# Tuning a minibinder against MIZU-KUSSEI 1

Target, the plant protein MIZU-KUSSEI 1 (possibly one domain of it): MITDHATIITLFGTRRGRITLAIQENPHSIPFFMIELPILSSTFYKEMSCDILRVALESETKTHKKKVMEEFVWAIYCNGRKVGYSIRRTQMSDDEVHVMQMLHGVSMGAGVLPPSPSDHHYHQQSRRDHRNDGGGDEKVEKDDGDQFTYLRARFERVVGSKDSEALYMINPDYSEGPELSIFFVRGSFK

Starting binder, 64 residues: DEEEEEELYRELKKLFKMALKLLAKWTDTGDDEALDELMEVARDSTRISQMFEEELEEIEKEEN

In silico complex, binder last:
């Protein structure tokens, strides 16, 4: 059933930034896996609008004593093309905590979130005009770049072995609309 | 009930697809109108998703 074994994945980032991937056991828990992908938000959403996006994370550390998702160093592929490397994080930044709090209890959705509290007082007026000096450094030009985009959905988790796992976004229309798949494989994958 | 749950899910699907198109447009162009629509969509989908999740949690409790 959709209520059993469903995993929550959130992909979020600022408009001009990169997408961070976070995995939770349910929409109320703290993520147990987080990694910033070397993929811009605009590229991510453009790829999502083209029907199928497959993201693969290939482990660069080949310790067979752990499950693959416990590894730290990852080569990142987007639709078969290597796009870079990243390292799994074990801690959330203040902004990431804010994102998770704003999405508490949400299991499906996509959109934008209000600016973080550290940023919020600067949007009471757009102010650039009086910012020539006054708005100089405090947060001057991140108005539309401070909002977080997000995509969150339930994913079916399929464990292939100790060395591989796949997560498939659960699409309510079964086979219609965008498909997102995320694969985790250990680095001897040829 | 089941009809209510299906309706919530149908609305979530609609908002999800709409949001993804708007996100592609806004992240690419910075169009202020797309951002305004995204903010409305996000509010609706967050509320509906939370209602849907609460329904699922109640079902799980009854099965346990």
């Amino acid at each position: 059933m959709i209520t059993d074994h469903a995993t929550i994945i959130t992909l979020f980032g600022t408009r001009r930034g990169r997408i961070t991937l976070a995995i939770q056991e349910n929409p109320h828990s703290i993520p147990f896996f987080m990694i910033e992908l070397p993929i811009l938000s605009s590229t991510f959403y453009k790829e999502m609008s083209c029907d199928i996006l497959r993201v693969a994370l290939e482990s660069e550390t080949k310790t067979h004593k752990k499950k693959v998702m416990e590894e730290f160093v990852w080569a990142i592929y987007c639709n078969g093309r290597k796009v870079g490397y990243s390292i799994r994080r074990t801690q959330m930044s203040d902004d990431e905590v804010h994102v998770m709090q704003m999405l508490h209890g949400v299991s499906m959705g996509a959109g934008v979130l209000p600016p973080s509290p550290s940023d919020h007082h600067y949007h009471q007026q757009s102010r650039r005009d009086h910012r020539n000096d006054g708005g100089g450094d405090e947060k001057v030009e991140k108005d539309d770049g401070d909002q977080f985009t997000y995509l969150r959905a339930r994913f079916e988790r399929v464990v292939g072995s100790k060395d591989s796992e796949a997560l498939y976004m659960i699409n309510p229309d079964y086979s219609e609309g965008p498909e997102l798949s995320i694969f985790f494989v250990r680095g001897s994958f040829k | 009930d089941e009809e209510e749950e299906e309706e919530l899910y149908r609305e979530l699907k609609k908002l999800f697809k709409m949001a993804l198109k708007l996100l592609a447009k806004w992240t690419d162009t910075g169009d202020d109108e797309a951002l305004d629509e995204l903010m409305e969509v996000a509010r609706d989908s967050t509320r509906i998703s939370q209602m849907f999740e609460e329904e699922l949690e109640e079902i799980e409790k009854e099965e346990n």

The site centers on a largely nonpolar target loop, G105 to P114. Binder helix 1 lies against this loop and reaches target Y45, strand residue L151 and the loop around P172. Helix 2 meets target V112, Y150, V106 and R154.

All structures and outcomes here come from computation, not experiment. Each design mutates the incumbent, the best binder so far, and is compared with it.

## 1. D28Y and L56M

Problem: What follows from D28Y in helix 1 and L56M in helix 2?

Solution: Predicted binding is essentially unchanged, so the incumbent stays. Either residue at position 28 only grazes target R15 and S42. Binder M56 loses leucine's contact with target I2, which appears dispensable.

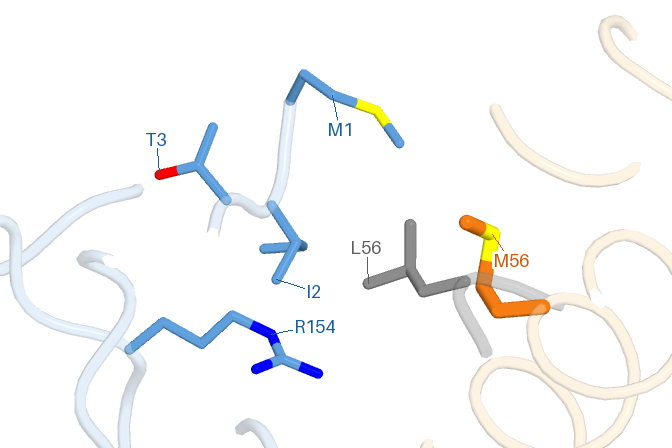
L56M near target I2 and T3, with the old side chain gray, the new one orange and target residues blue. Each close-up shows one of several predicted models, with close polar atoms joined by dashes; the text goes by what most predictions agree on, which may be fewer bonds.

## 2. F16L

Problem: How does the binder fare when F16L removes an aromatic ring from helix 1?

Solution: Computed binding holds level, and the mutation is not kept. Leucine retains target M108 and L151, trading G109, A110 and M169 for P178. A smaller hydrophobic residue seems sufficient, perhaps helped by new hydrogen bonds from binder Y9 and K13.

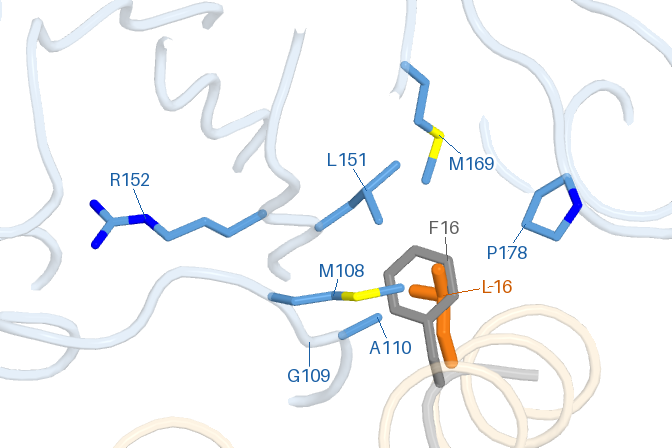
F16L among target M108, L151, M169 and P178.

## 3. A19T

Problem: What does A19T, in helix 1, do?

Solution: Predicted binding is reduced, and alanine stays. Both residues touch target A110, but binder L20 loses that contact, while binder T46 and Q50 lose target V106. The larger, polar threonine may fit poorly so close to the loop.

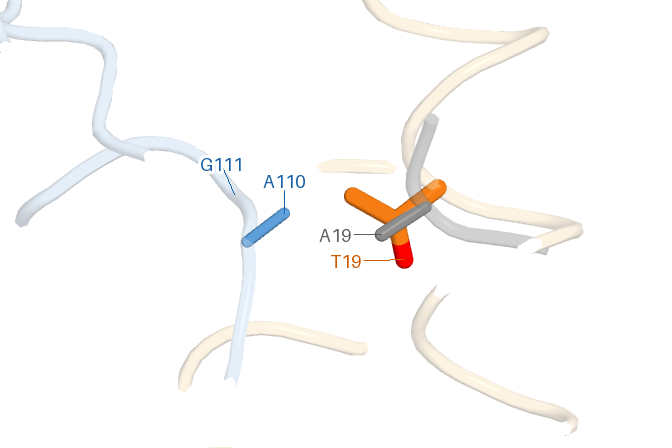
A19T beside target A110 and G111.

## 4. L38N

Problem: L38N puts an amide in helix 2. What is the result?

Solution: Computed binding goes down, so leucine remains. Both side chains rest against target V112, and the contacts alone do not explain the loss. Polar asparagine is plausibly a poorer partner for valine's nonpolar surface.

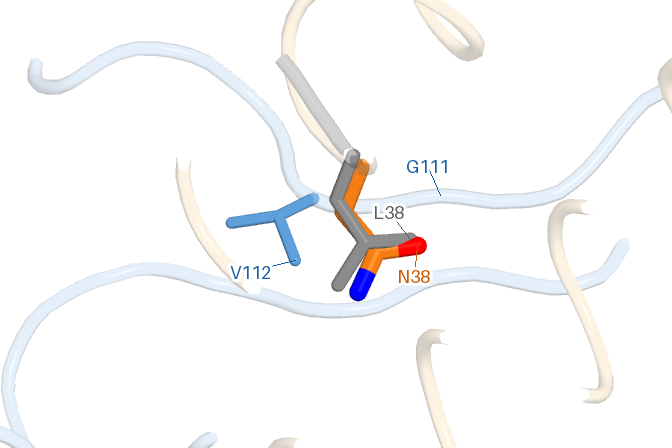
L38N beside target G111 and V112.

## 5. A42S

Problem: What happens when A42S adds a hydroxyl to helix 2?

Solution: The modelled interface improves, making this the incumbent. Alanine lies against target Y150, whereas serine hydrogen-bonds to the backbone of target V112. Satisfying a backbone polar group with little added bulk probably explains the gain, which comes even though binder K13 loses its salt bridge to target D173.

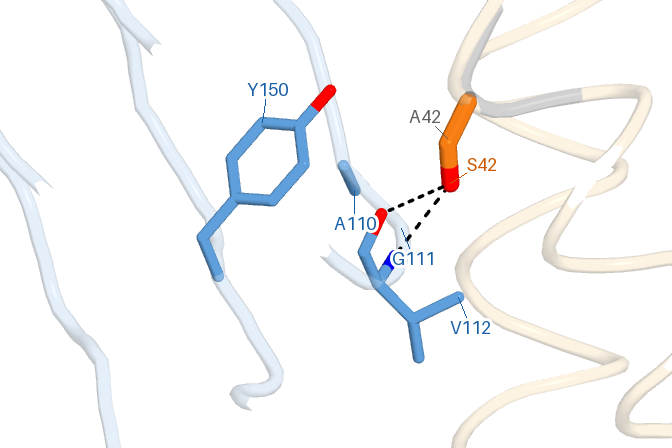
A42S with target A110, G111, V112 and Y150.

## 6. L20I

Problem: L20I moves a side-chain branch in helix 1. Does it matter?

Solution: Predicted binding is about the same, and leucine is retained. Isoleucine keeps target L151 and exchanges target Y45 and A110 for M48, S49 and P178. This mostly hydrophobic patch apparently accepts either shape.

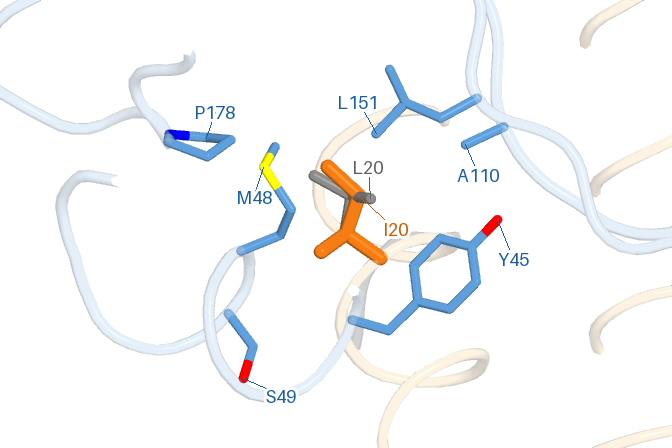
L20I among target Y45, M48, L151 and P178.

## 7. K13M and T29S

Problem: How do K13M and T29S, both in helix 1, affect the design?

Solution: There is no clear predicted gain or loss, so neither is carried forward. Position 13 swaps target P172 for M108, possibly an even trade. Position 29 only brushes target R15 either way.

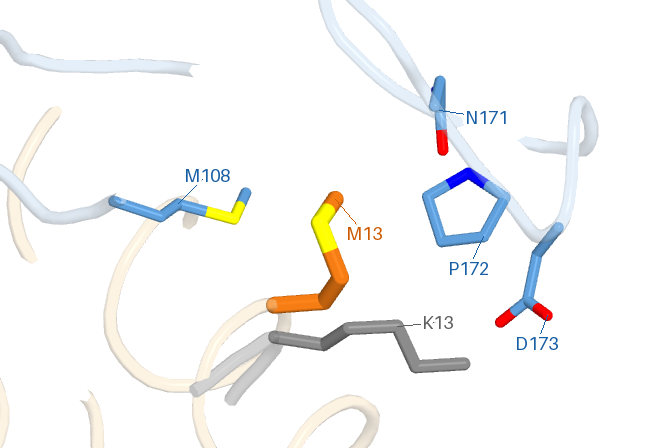
K13M near target M108, P172 and D173.

## 8. K25R and T27V

Problem: What comes of pairing K25R with T27V in helix 1?

Solution: Computed binding stays level, and the incumbent stands. Position 25 has no lasting contact in either form. Binder V27, shaped much like threonine, keeps target R15, S42 and Y45, adding S41 and a backbone hydrogen bond to R15. Threonine's hydroxyl therefore seems unnecessary.

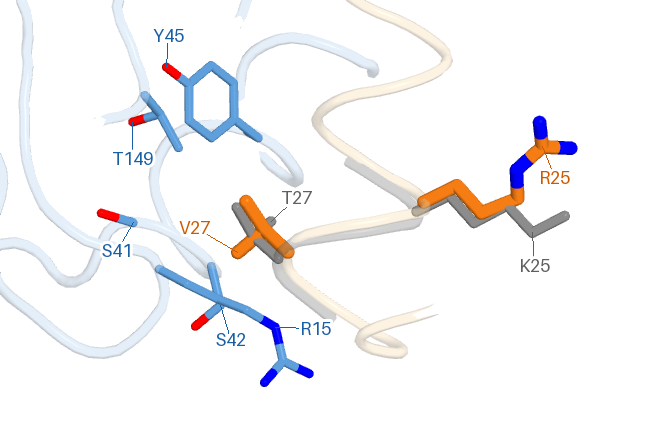
T27V and K25R with target R15, S41, S42 and Y45.

## 9. A24P and L35V

Problem: A24P places proline in helix 1, and L35V shortens a helix 2 side chain. What follows?

Solution: The pair brings a predicted gain and enters the incumbent. Proline keeps alanine's contact with target Y45, while valine keeps target V112 but loses Q147. Elsewhere, binder S42 gains contact with target G111 and a hydrogen bond to target Y150, and binder L20 shifts from target Y45 and A110 to P178. Proline often distorts helices and may reseat this one, but neither mutation is tested alone.

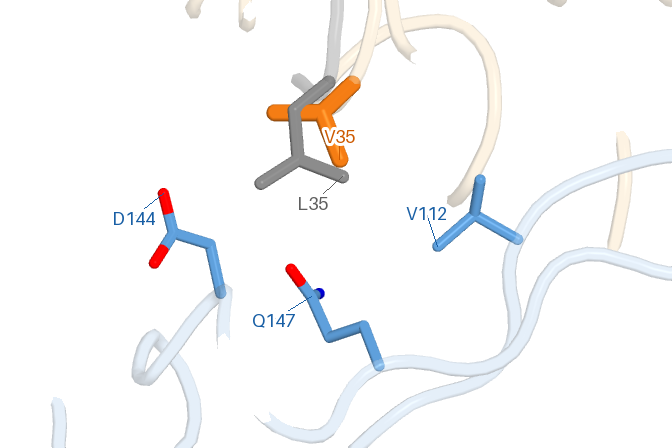
L35V near target V112, D144 and Q147.

## 10. E60D

Problem: What is the effect of E60D, late in helix 2?

Solution: Predicted binding is unchanged, and the mutation is dropped. Neither acid contacts the target consistently, so side-chain length probably matters little here.

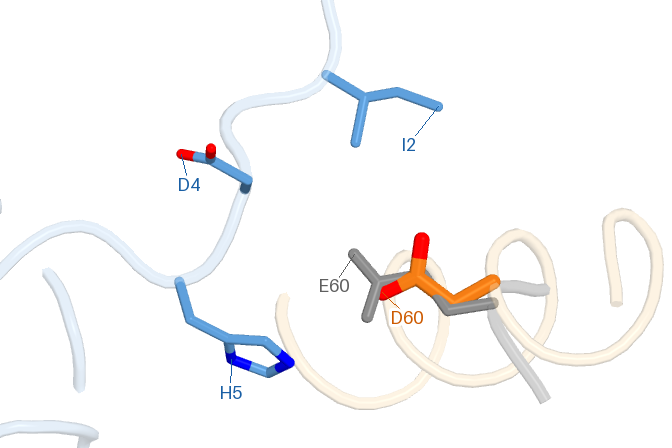
E60D with target I2, D4 and H5.

## 11. L20F and L23K

Problem: L20F and L23K replace two helix 1 leucines. How does the design fare?

Solution: The predicted loss is large, and the incumbent stays. Beforehand, binder L20 touches target P178, and binder L23 touches target Y45 and T149. The mutant cannot be placed reliably, so its contacts are unknown. Burying lysine's charge or crowding in a ring could each contribute.

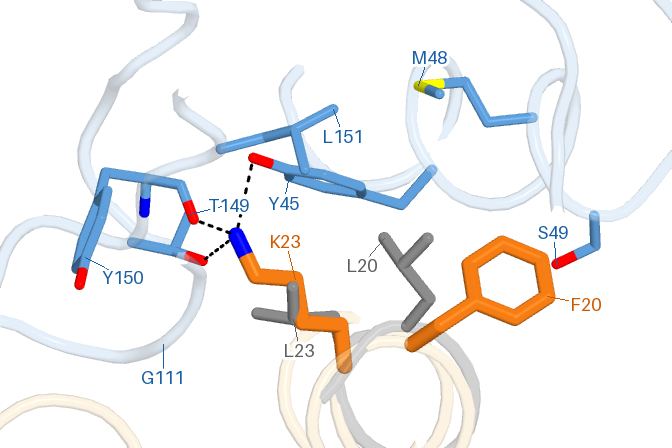
L23K and L20F with target Y45, M48, T149 and L151.

## 12. Q50E and E53N

Problem: What happens when Q50E and E53N relocate a negative charge along helix 2?

Solution: The modelled interface deteriorates, so both are discarded. Binder Q50 hydrogen-bonds to the target H104 backbone and touches G105 and V106, whereas E50 holds none of these. Binder E53 makes a hydrogen bond to target S107 and a salt bridge to R154, both lost with the shorter, neutral asparagine. Either loss could be responsible.

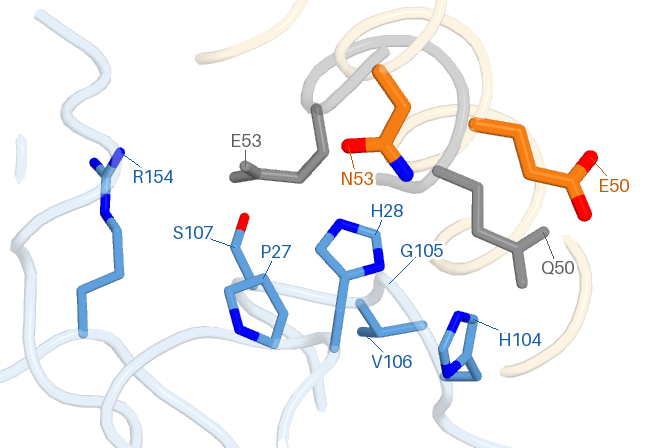
E53N and Q50E near target H104, V106, S107 and R154.

## 13. D36E and E57R

Problem: Do D36E and E57R, both in helix 2, shift the prediction?

Solution: Computed binding is much the same, and neither is adopted. Position 36 makes no stable contact either way. Binder R57 only skims target H28, so glutamate's hydrogen bond to that residue seems to contribute little.

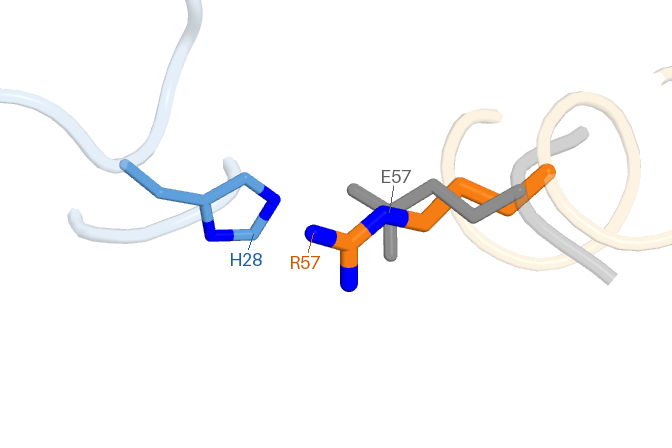
E57R beside target H28.

## 14. E57A and E60D

Problem: E57A and E60D shorten two helix 2 side chains. What results?

Solution: Predicted binding holds steady, leaving the incumbent in place. Alanine gives up the hydrogen bond to target H28, and aspartate scarcely reaches target M1. Both positions appear peripheral.

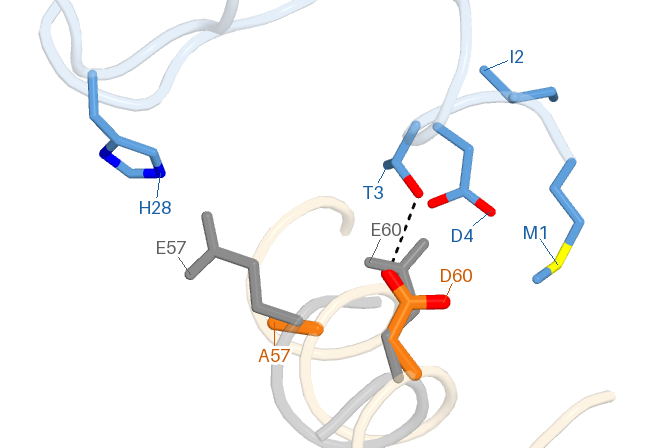
E60D and E57A with target M1, D4 and H28.

## 15. L20F and E57I

Problem: How does L20F in helix 1 fare alongside E57I in helix 2?

Solution: Predicted binding is reduced, and the pair is set aside. Phenylalanine keeps target P178 and adds M48 and L151, while isoleucine loses target H28. Since position 57 tolerates arginine and alanine, L20F is the likelier cause. Despite its extra contacts, the ring may be too bulky where leucine and isoleucine fit.

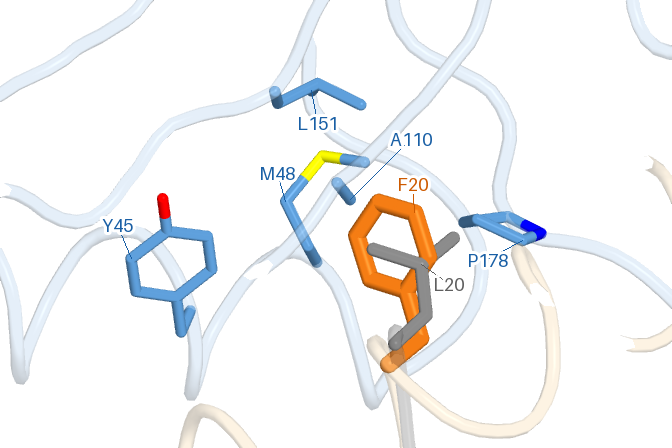
L20F among target Y45, M48, L151 and P178.

## 16. L12F and K13M

Problem: What do the neighboring helix 1 mutations L12F and K13M do together?

Solution: Computed binding goes up, and this becomes the incumbent. Leucine hardly reaches target M108, but phenylalanine lies against both M108 and G109. Position 13 moves from target P172 to N171 and P178, and binder F16 releases target M108, G109 and A110. A flat ring plausibly suits the surface that glycine leaves open. The neutral result with K13M in design 7 points toward L12F, but the background differs and the two may cooperate.

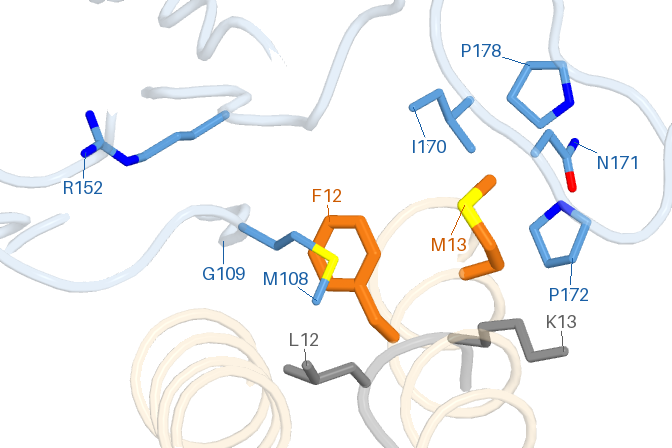
K13M and L12F with target M108, G109, N171 and P178.

## What the target wants

Design 16 is the best overall. It carries L12F, K13M, A24P, L35V and A42S, and its predicted binding is greatly improved over the start, with a confidently modelled interface.

Final binder: DEEEEEELYREFMKLFKMALKLLPKWTDTGDDEAVDELMEVSRDSTRISQMFEEELEEIEKEEN

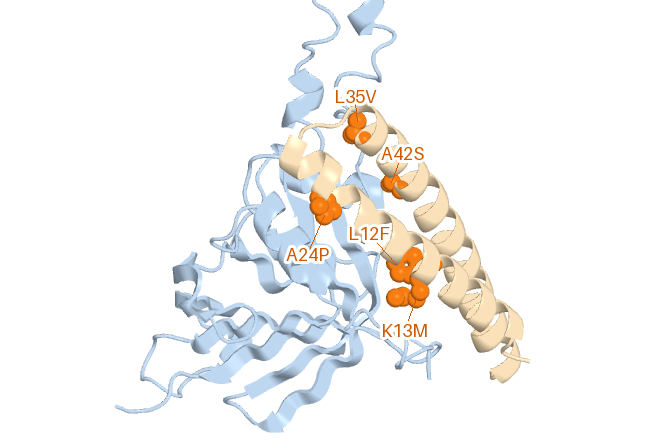
The final complex, with the target pale blue, the binder pale orange and side chains that differ from the start as orange spheres.

On binder helix 1, the predictions favor a hydrophobic face: F12 over target M108 and G109, together with M13, then phenylalanine or leucine at 16 and leucine or isoleucine at 20 against target L151. Small A19 suits target A110, while binder L23, P24 and T27 meet target Y45.

On helix 2, they favor nonpolar V35 and L38 against target V112, with V35 supported only in combination with P24. Polar groups complete the modelled fit: binder S42 and S49 hydrogen-bond to the central loop's backbone, Q50 lies against target V106, and binder E53 pairs with target R154.

The predictions argue against threonine at 19, asparagine at 38, Q50E with E53N, and probably phenylalanine at 20, especially alongside lysine at 23. The substitutions tried at binder positions 25, 28, 29, 36, 56 and 60, and arginine or alanine at 57, make little predicted difference.